Q: Which surface of the target does the binder cover?

A: The target is a bacterial putative addiction module antidote protein. The binder, a 93-residue minibinder, lays two helices across its N-terminal region, a mostly helical surface with hydrophobic patches among acidic side chains.

Q: Here is the target: MTTHDDVAEHLRTPEEMAAYLEACLEEADGDAAFVAKALGDIARAKGMSQVARDAGLSRESLYKALSGERVPGFDTILRVTKALGLRLHAQAAAMAQPGSTPDTQDGSPHEHD

And the starting binder: QLRRLFLFLLLLLLFKLIQKMFKEYRKLRESGELSPEELEEMFRRIVRMYIKWRKSRNALRAAEEDDDDDDGDFDDDDDDYDDDDDFDDEEDQ

Computed backbone of the complex, before any changes:
């Protein structure tokens, strides 16, 4: 089998985990299994046994739910996200780039963006 | 004709580059010389490269799976067999 390309070893802080999930959400374009796999990567980084316990799932159920082969139930997504220490936040998708690029974060509405 | 070999080599090079970039990011984070915003931007860029690399690797793997796994086409090219055994499950992973 090929090497384990385990991105989990590069996810060590909550900020890194959140940035990874955000990038996966941007790339997923509605593919829920892709997002589930990203959550699985983060769960491995934090420890599958601990995440399963915190989410109220067996370790095997957690692994299957986040394998990317099936779409887990939304309640499972919520439990896992909470167990990972992440909070979901809704933001309007208003072309999210125009005024909220990382360059300009101070609340000035820059148009030159 | 060299497309699979070229893609394989490209994926290997990209993987090595991505690992080097993660390593450099980690060193810069430990040095404390970059702002949190700069570190976050660097990490997001590396992760986007990783995600694209993984998608390309998975697409290449899926193409190989079609060659191997779906060679049931090969076995039943003729309808002669119907290939029920091969057909009965692709769980032979």
């Amino acid at each position: 089998m090929t090497t384990h390309d385990d991105v989990a070893e590069h996810l060590r802080t909550p900020e890194e985990m959140a940035a990874y999930l955000e990038a996966c959400l941007e790339e997923a374009d509605g593919d829920a299994a892709f997002v589930a796999k990203a959550l699985g990567d983060i769960a491995r980084a934090k420890g599958m046994s601990q995440v399963a316990r915190d989410a109220g799932l067996s370790r095997e159920s957690l692994y299957k739910a986040l394998s990317g082969e099936r779409v887990p139930g939304f309640d499972t997504i919520l439990r896992v996200t909470k167990a990972l220490g992440l909070r979901l936040h809704a933001q309007a998708a208003a072309m999210a780039q125009p005024g909220s690029t990382p360059d300009t974060q101070d609340g000035s509405p820059h148009e030159h963006d | 004709q060299l497309r699979r070999l070229f893609l394989f080599l490209l994926l290997l090079l990209l993987f090595k580059l991505i690992q080097k970039m993660f390593k450099e990011y980690r060193k810069l984070r430990e040095s404390g010389e970059l702002s949190p915003e700069e570190l976050e931007e660097m990490f997001r860029r590396i992760v986007r490269m990783y995600i694209k690399w993984r998608k390309s690797r998975n697409a290449l793997r899926a193409a190989e799976e079609d060659d191997d796994d779906d060679d049931g086409d090969f076995d039943d090219d003729d309808d002669d067999y119907d290939d029920d055994d091969d057909f009965d499950d692709e769980e032979d992973q």

How are mutations to the binder judged?

A: Each design is compared with the working design, the best so far. All structures and changes in binding come from computation, with nothing measured.

Q: What does V47M/I51W/R54D/K55S do?

A: Predicted affinity is much lower. In helix 2, W51 still lies against the target's Y20, but D54 and S55 give up salt bridges to its D41 and E27. Removing positive charge beside an acidic surface is a plausible cost.

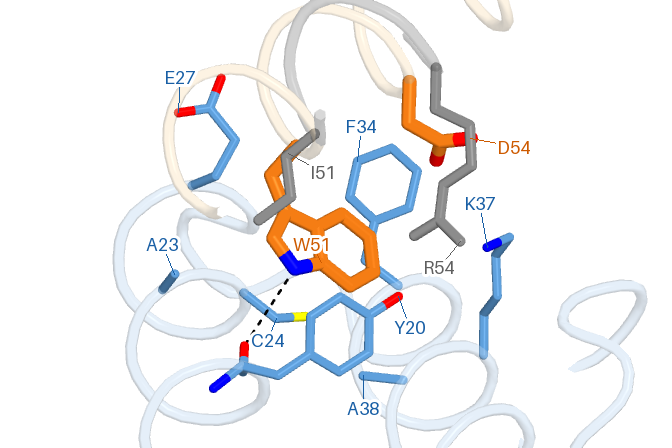
I51W and R54D near the target's Y20, E27 and K37, with old side chains gray, new ones orange and target residues blue. Throughout, dashed lines are the polar contacts of just the one model drawn; only those that persist from model to model count as bonds in the text.

Q: And V47A/W53N?

A: Predicted binding is improved, and this becomes the working design. A47 still touches the target's Y20, while N53 lets go of its D5. The binder shifts, perhaps settling better with less bulk, though neither mutation can be credited alone.

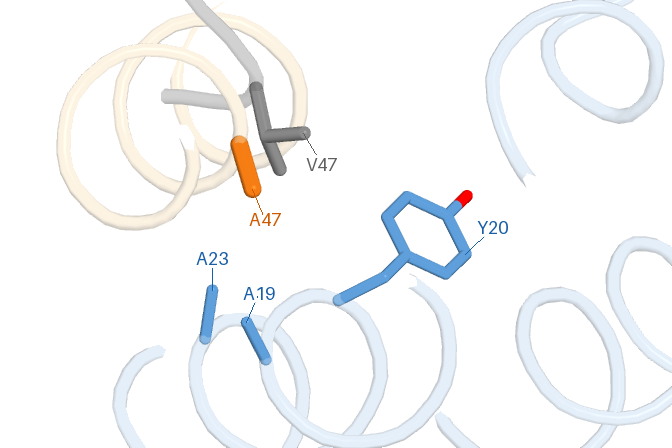
V47A beside the target's A19, Y20 and A23.

Q: What about I51G/D86E?

A: It is strongly disfavored by the calculation, with no reliable binding pose. I51 rests on the target's Y20, A23, C24, E27 and F34, whereas D86 has no lasting contact. Glycine probably empties that patch and loosens the helix.

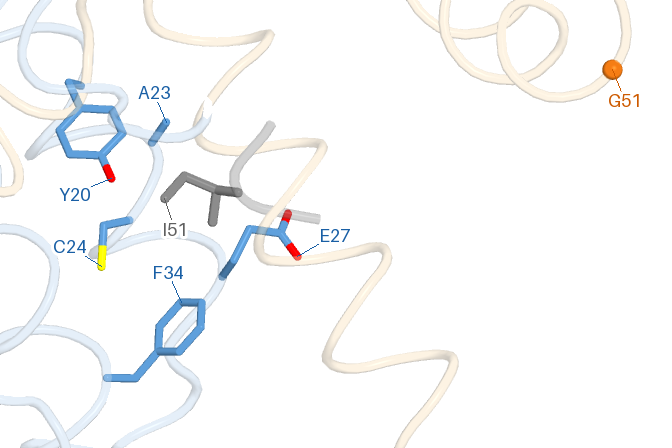
I51G, overlaid on the earlier pose, with the target's Y20, C24 and F34.

Q: How does F43M/Y50F/I51F/D77S fare?

A: It underperforms in silico. The binder docks differently: F51 leaves the target's Y20, A23 and C24 for its A28, D29 and D31, keeping F34. A rigid ring may fit the original site poorly.

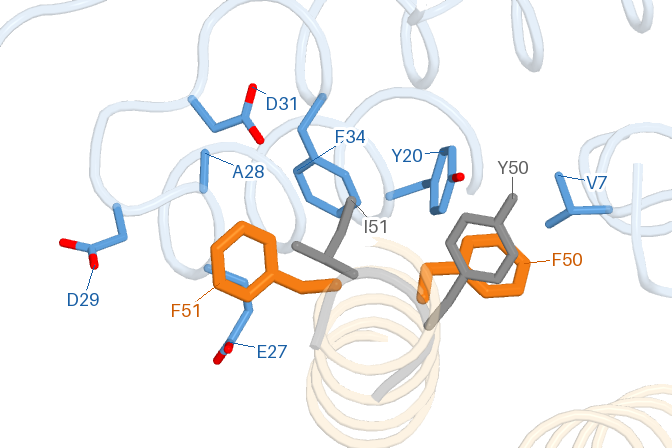
I51F and Y50F near the target's Y20, D29 and F34, with the old binder overlaid on the new pose.

Q: And R26Q/R54Y?

A: This is expected to be a weaker binder. In helix 1, Q26 loses a hydrogen bond to the target's H10 backbone and a salt bridge to its E16. Y54 touches the target's F34 and K37 but cannot replace arginine's salt bridge to D41.

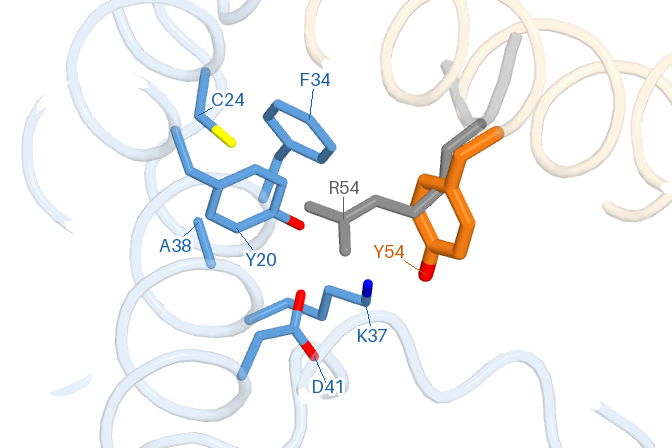
R54Y with the target's F34, K37 and D41.

Q: What happens with F22H/R54E?

A: Predicted binding is sharply reduced. H22 keeps the target's H10 but loses its V7, and E54 holds no stable contact. The target's D41 would likely repel a glutamate here.

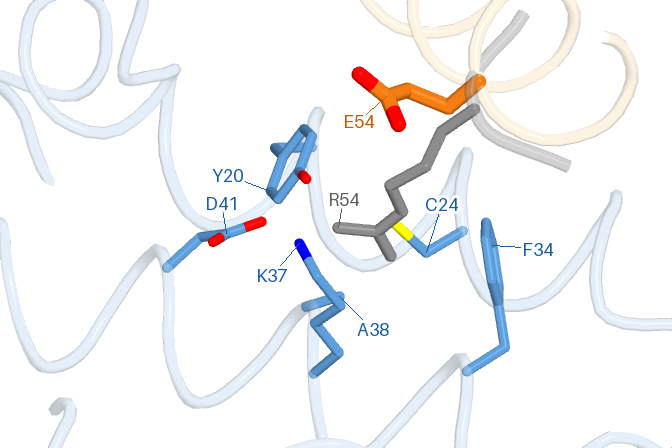
R54E with the target's Y20, K37 and D41.

Q: And F22L/F43T/D86S/D89E?

A: The calculation heavily disfavors it and finds no convincing pose. F22 covers the target's V7 and H10, and F43 its L11, E16 and A19, so smaller side chains may leave gaps. D89's salt bridge to the target's R59 is also at stake.

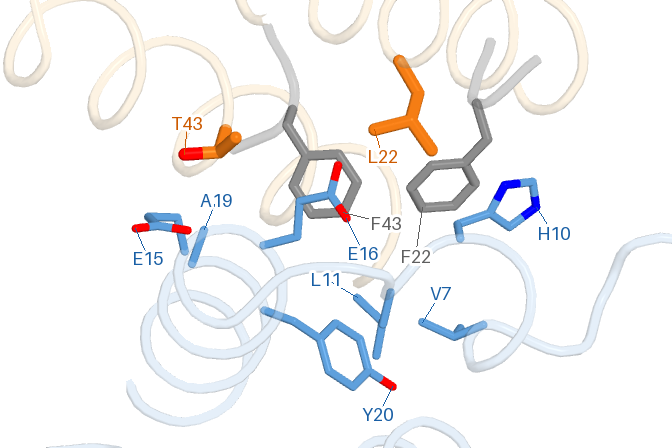
F43T and F22L near the target's V7, H10, E16 and A19.

Q: What does K52R/K55E/D83N/D85A do?

A: Predicted binding is essentially unchanged, so the working design stays. R52 adds a salt bridge to the target's E27, while E55 loses a hydrogen bond to that residue's backbone and N83 leaves the target's Y63. Gains and losses may cancel.

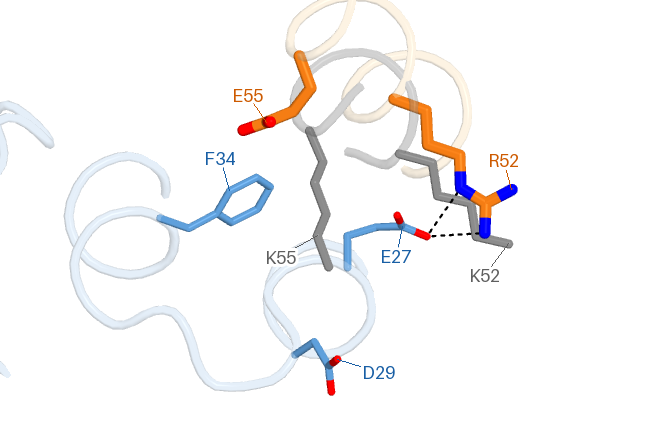
K52R and K55E with the target's E27, D29 and F34.

Q: How about R26H/Y50H/I51M/K52R?

A: It outperforms in silico and becomes the working design. H26 gives up the salt bridge to the target's E16 but keeps the hydrogen bond to its H10 backbone, and no longer sets a positive charge against its R12, which now pairs with the binder's E30. H50 hydrogen-bonds to the target's Y20 as the binder's R54 stops doing so. M51 covers the same patch as isoleucine, and R52 pairs with the target's E27. Their separate contributions are unknown.

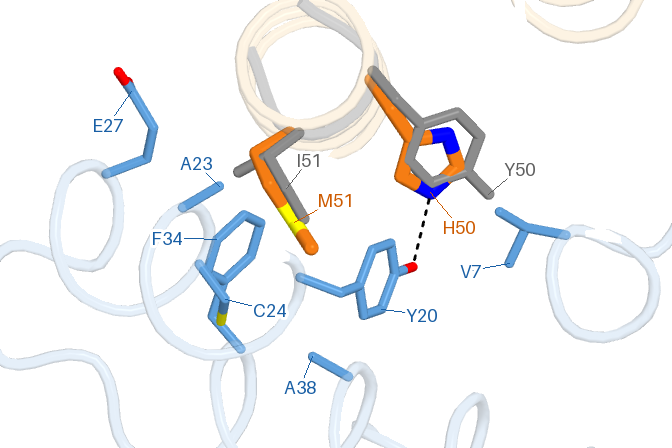
I51M and Y50H with the target's V7, Y20, C24 and F34.

Q: And M51L/N58F?

A: Predicted affinity is lower. L51 loses the target's E27, F58 finds no lasting partner, and H50's hydrogen bond to the target's Y20 disappears. Methionine's longer, flexible chain may span this patch better.

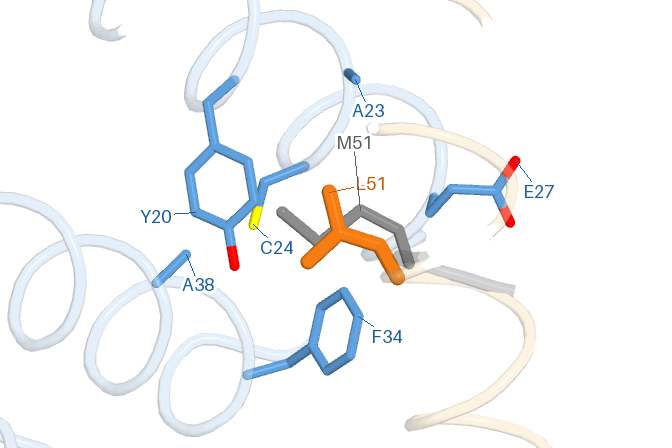
M51L with the target's Y20, E27 and F34.

Q: What about K23H/F43N/A47E/R52Y?

A: It underperforms badly in silico, yielding no dependable pose. N43 and E47 put polar groups where phenylalanine and alanine meet the target's Y20, probably an unfavorable exchange. Y52 also cannot form arginine's salt bridge to the target's E27.

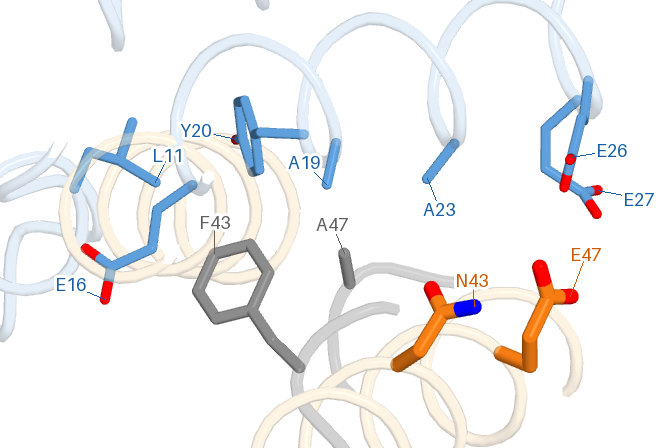
F43N and A47E, overlaid on the earlier pose, near the target's A19 and Y20.

Q: And D85H/D88V?

A: Predicted affinity is about the same, and neither mutation is kept. Both positions lie in the binder's acidic tail, without persistent target contacts before or after.

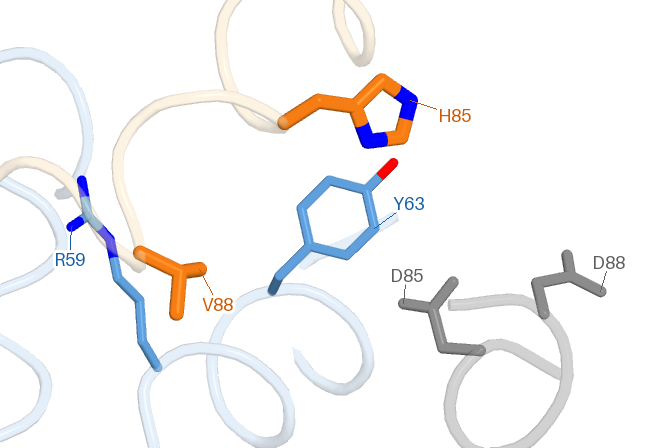
D85H and D88V with the target's R59 and Y63, the old binder overlaid on the new pose.

Q: What does N58I/D84P do?

A: The calculation shows no real preference, so the working design stands. I58 rests on the target's F34, which asparagine only grazes, but E30's salt bridge to the target's R12 is lost. Position 84 stays out of contact.

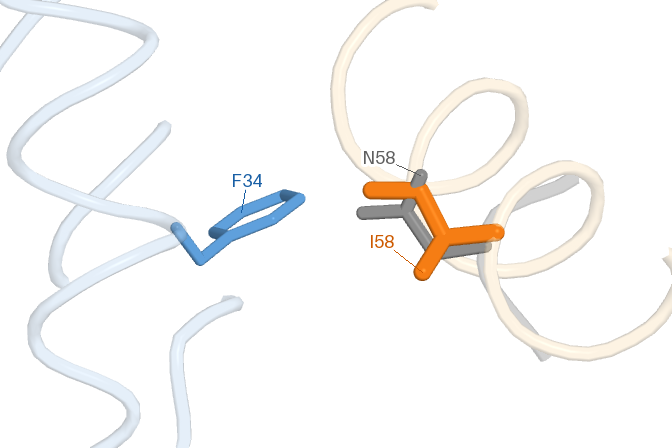
N58I beside the target's F34.

Q: And K23E/R29Q/F43A/R52E?

A: This is expected to be a far weaker binder. A43 leaves the target's E16 and Y20, and E23 only brushes its H10. Q29 loses the salt bridge to the target's E16, and E52 faces its E27 with a like charge. Packing and charge probably both suffer.

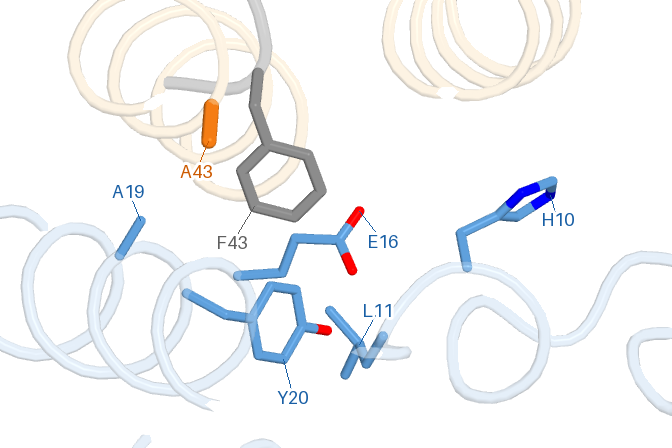
F43A with the target's E16, A19 and Y20.

Q: How does R29H/A47R fare?

A: Predicted binding is greatly reduced, and no credible pose emerges. Histidine, mostly neutral, is a poor salt-bridge partner for the target's E16, and R47 may crowd the target's Y20 where alanine fits.

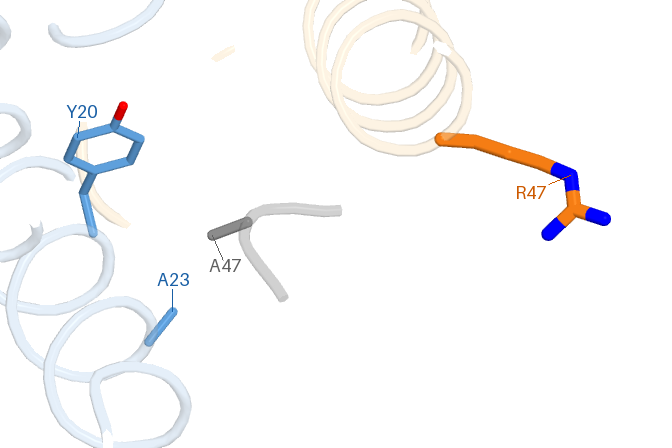
A47R, overlaid on the earlier pose, with the target's Y20 and A23.

Q: And R29K/R48K?

A: Predicted binding is about level, and the working design is retained. The lysines preserve the salt bridges to the target's E16 and E26, respectively, suggesting that either positive side chain serves.

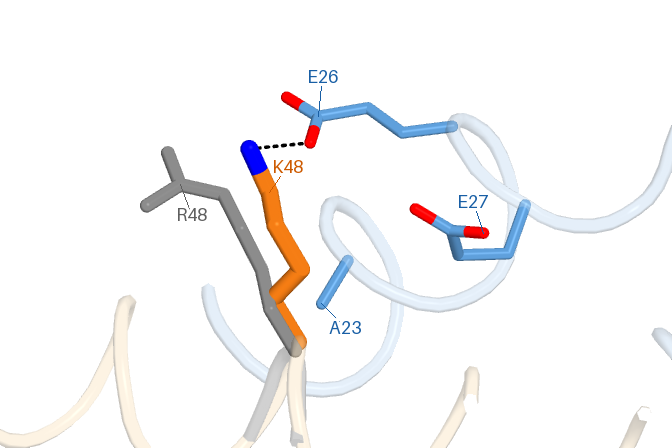
R48K with the target's A23, E26 and E27.

Q: What about K16M/Y25D/F43L/R61S?

A: Predicted affinity falls steeply, with no trustworthy pose. Y25 hydrogen-bonds to the target's E16, which aspartate would likely repel, and leucine lacks F43's broad ring. The binder's K16 and R61 have little contact to lose.

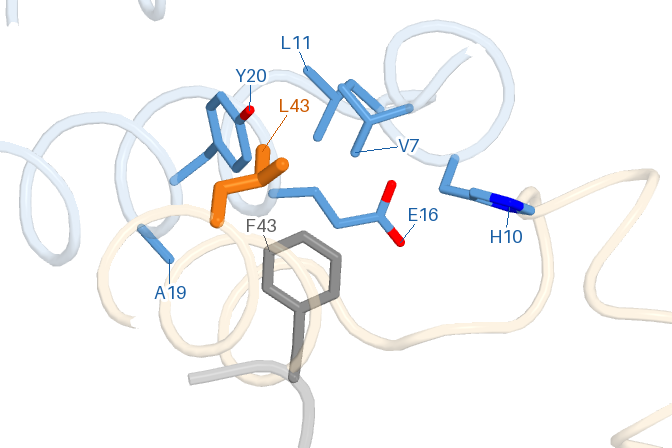
F43L, overlaid on the earlier pose, with the target's E16, A19 and Y20.

Q: And F22Y/Y25L/H26F/R44K?

A: It is strongly disfavored by the calculation. Y22 keeps the target's V7 and H10, but L25 and F26 lose hydrogen bonds to its E16 and H10 backbone. K44's new salt bridges to the target's E22 and E26 apparently do not compensate.

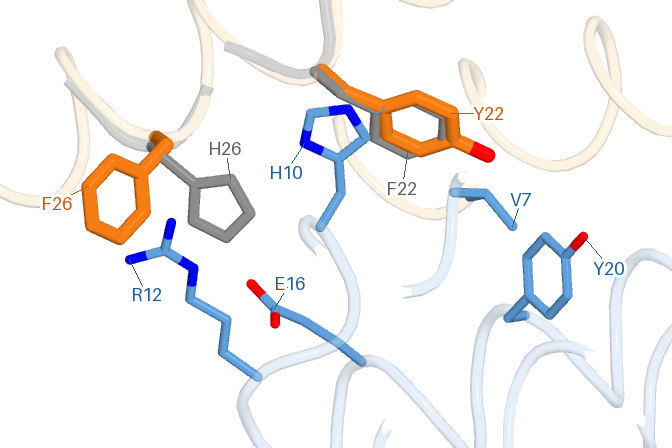
F22Y and H26F with the target's V7, H10 and R12.

Q: Which design is best overall?

A: The one carrying R26H/V47A/Y50H/I51M/K52R/W53N. Its predicted affinity is much higher than the starting binder's, and its interface is modelled with confidence.

Its sequence is: QLRRLFLFLLLLLLFKLIQKMFKEYHKLRESGELSPEELEEMFRRIARMHMRNRKSRNALRAAEEDDDDDDGDFDDDDDDYDDDDDFDDEEDQ

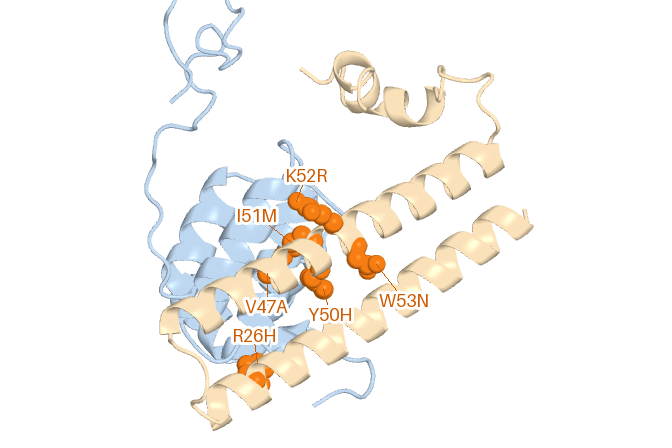
The final complex, with the target pale blue, the binder pale orange and side chains that differ from the start as orange spheres.

Q: What does this target want from a binder?

A: The predictions favor a hydrophobic core around the target's Y20: phenylalanine at binder position 43, a small residue at 47, and a flexible chain such as methionine at 51, reaching the target's F34. H50 adds a hydrogen bond to the target's Y20. On helix 1, they favor F22 over the target's V7 and H10, with Y25 and H26 hydrogen-bonding to its E16 and H10 backbone. Around the rim, positive residues at binder positions 29, 48, 52 and 54 meet the target's E16, E26, E27 and D41, respectively.

The calculations disfavor designs that replace F43, put long or charged side chains at 47, place glycine or an aromatic ring at 51, or make 52 or 54 acidic. Since every design combines mutations, these preferences for individual positions remain inferences.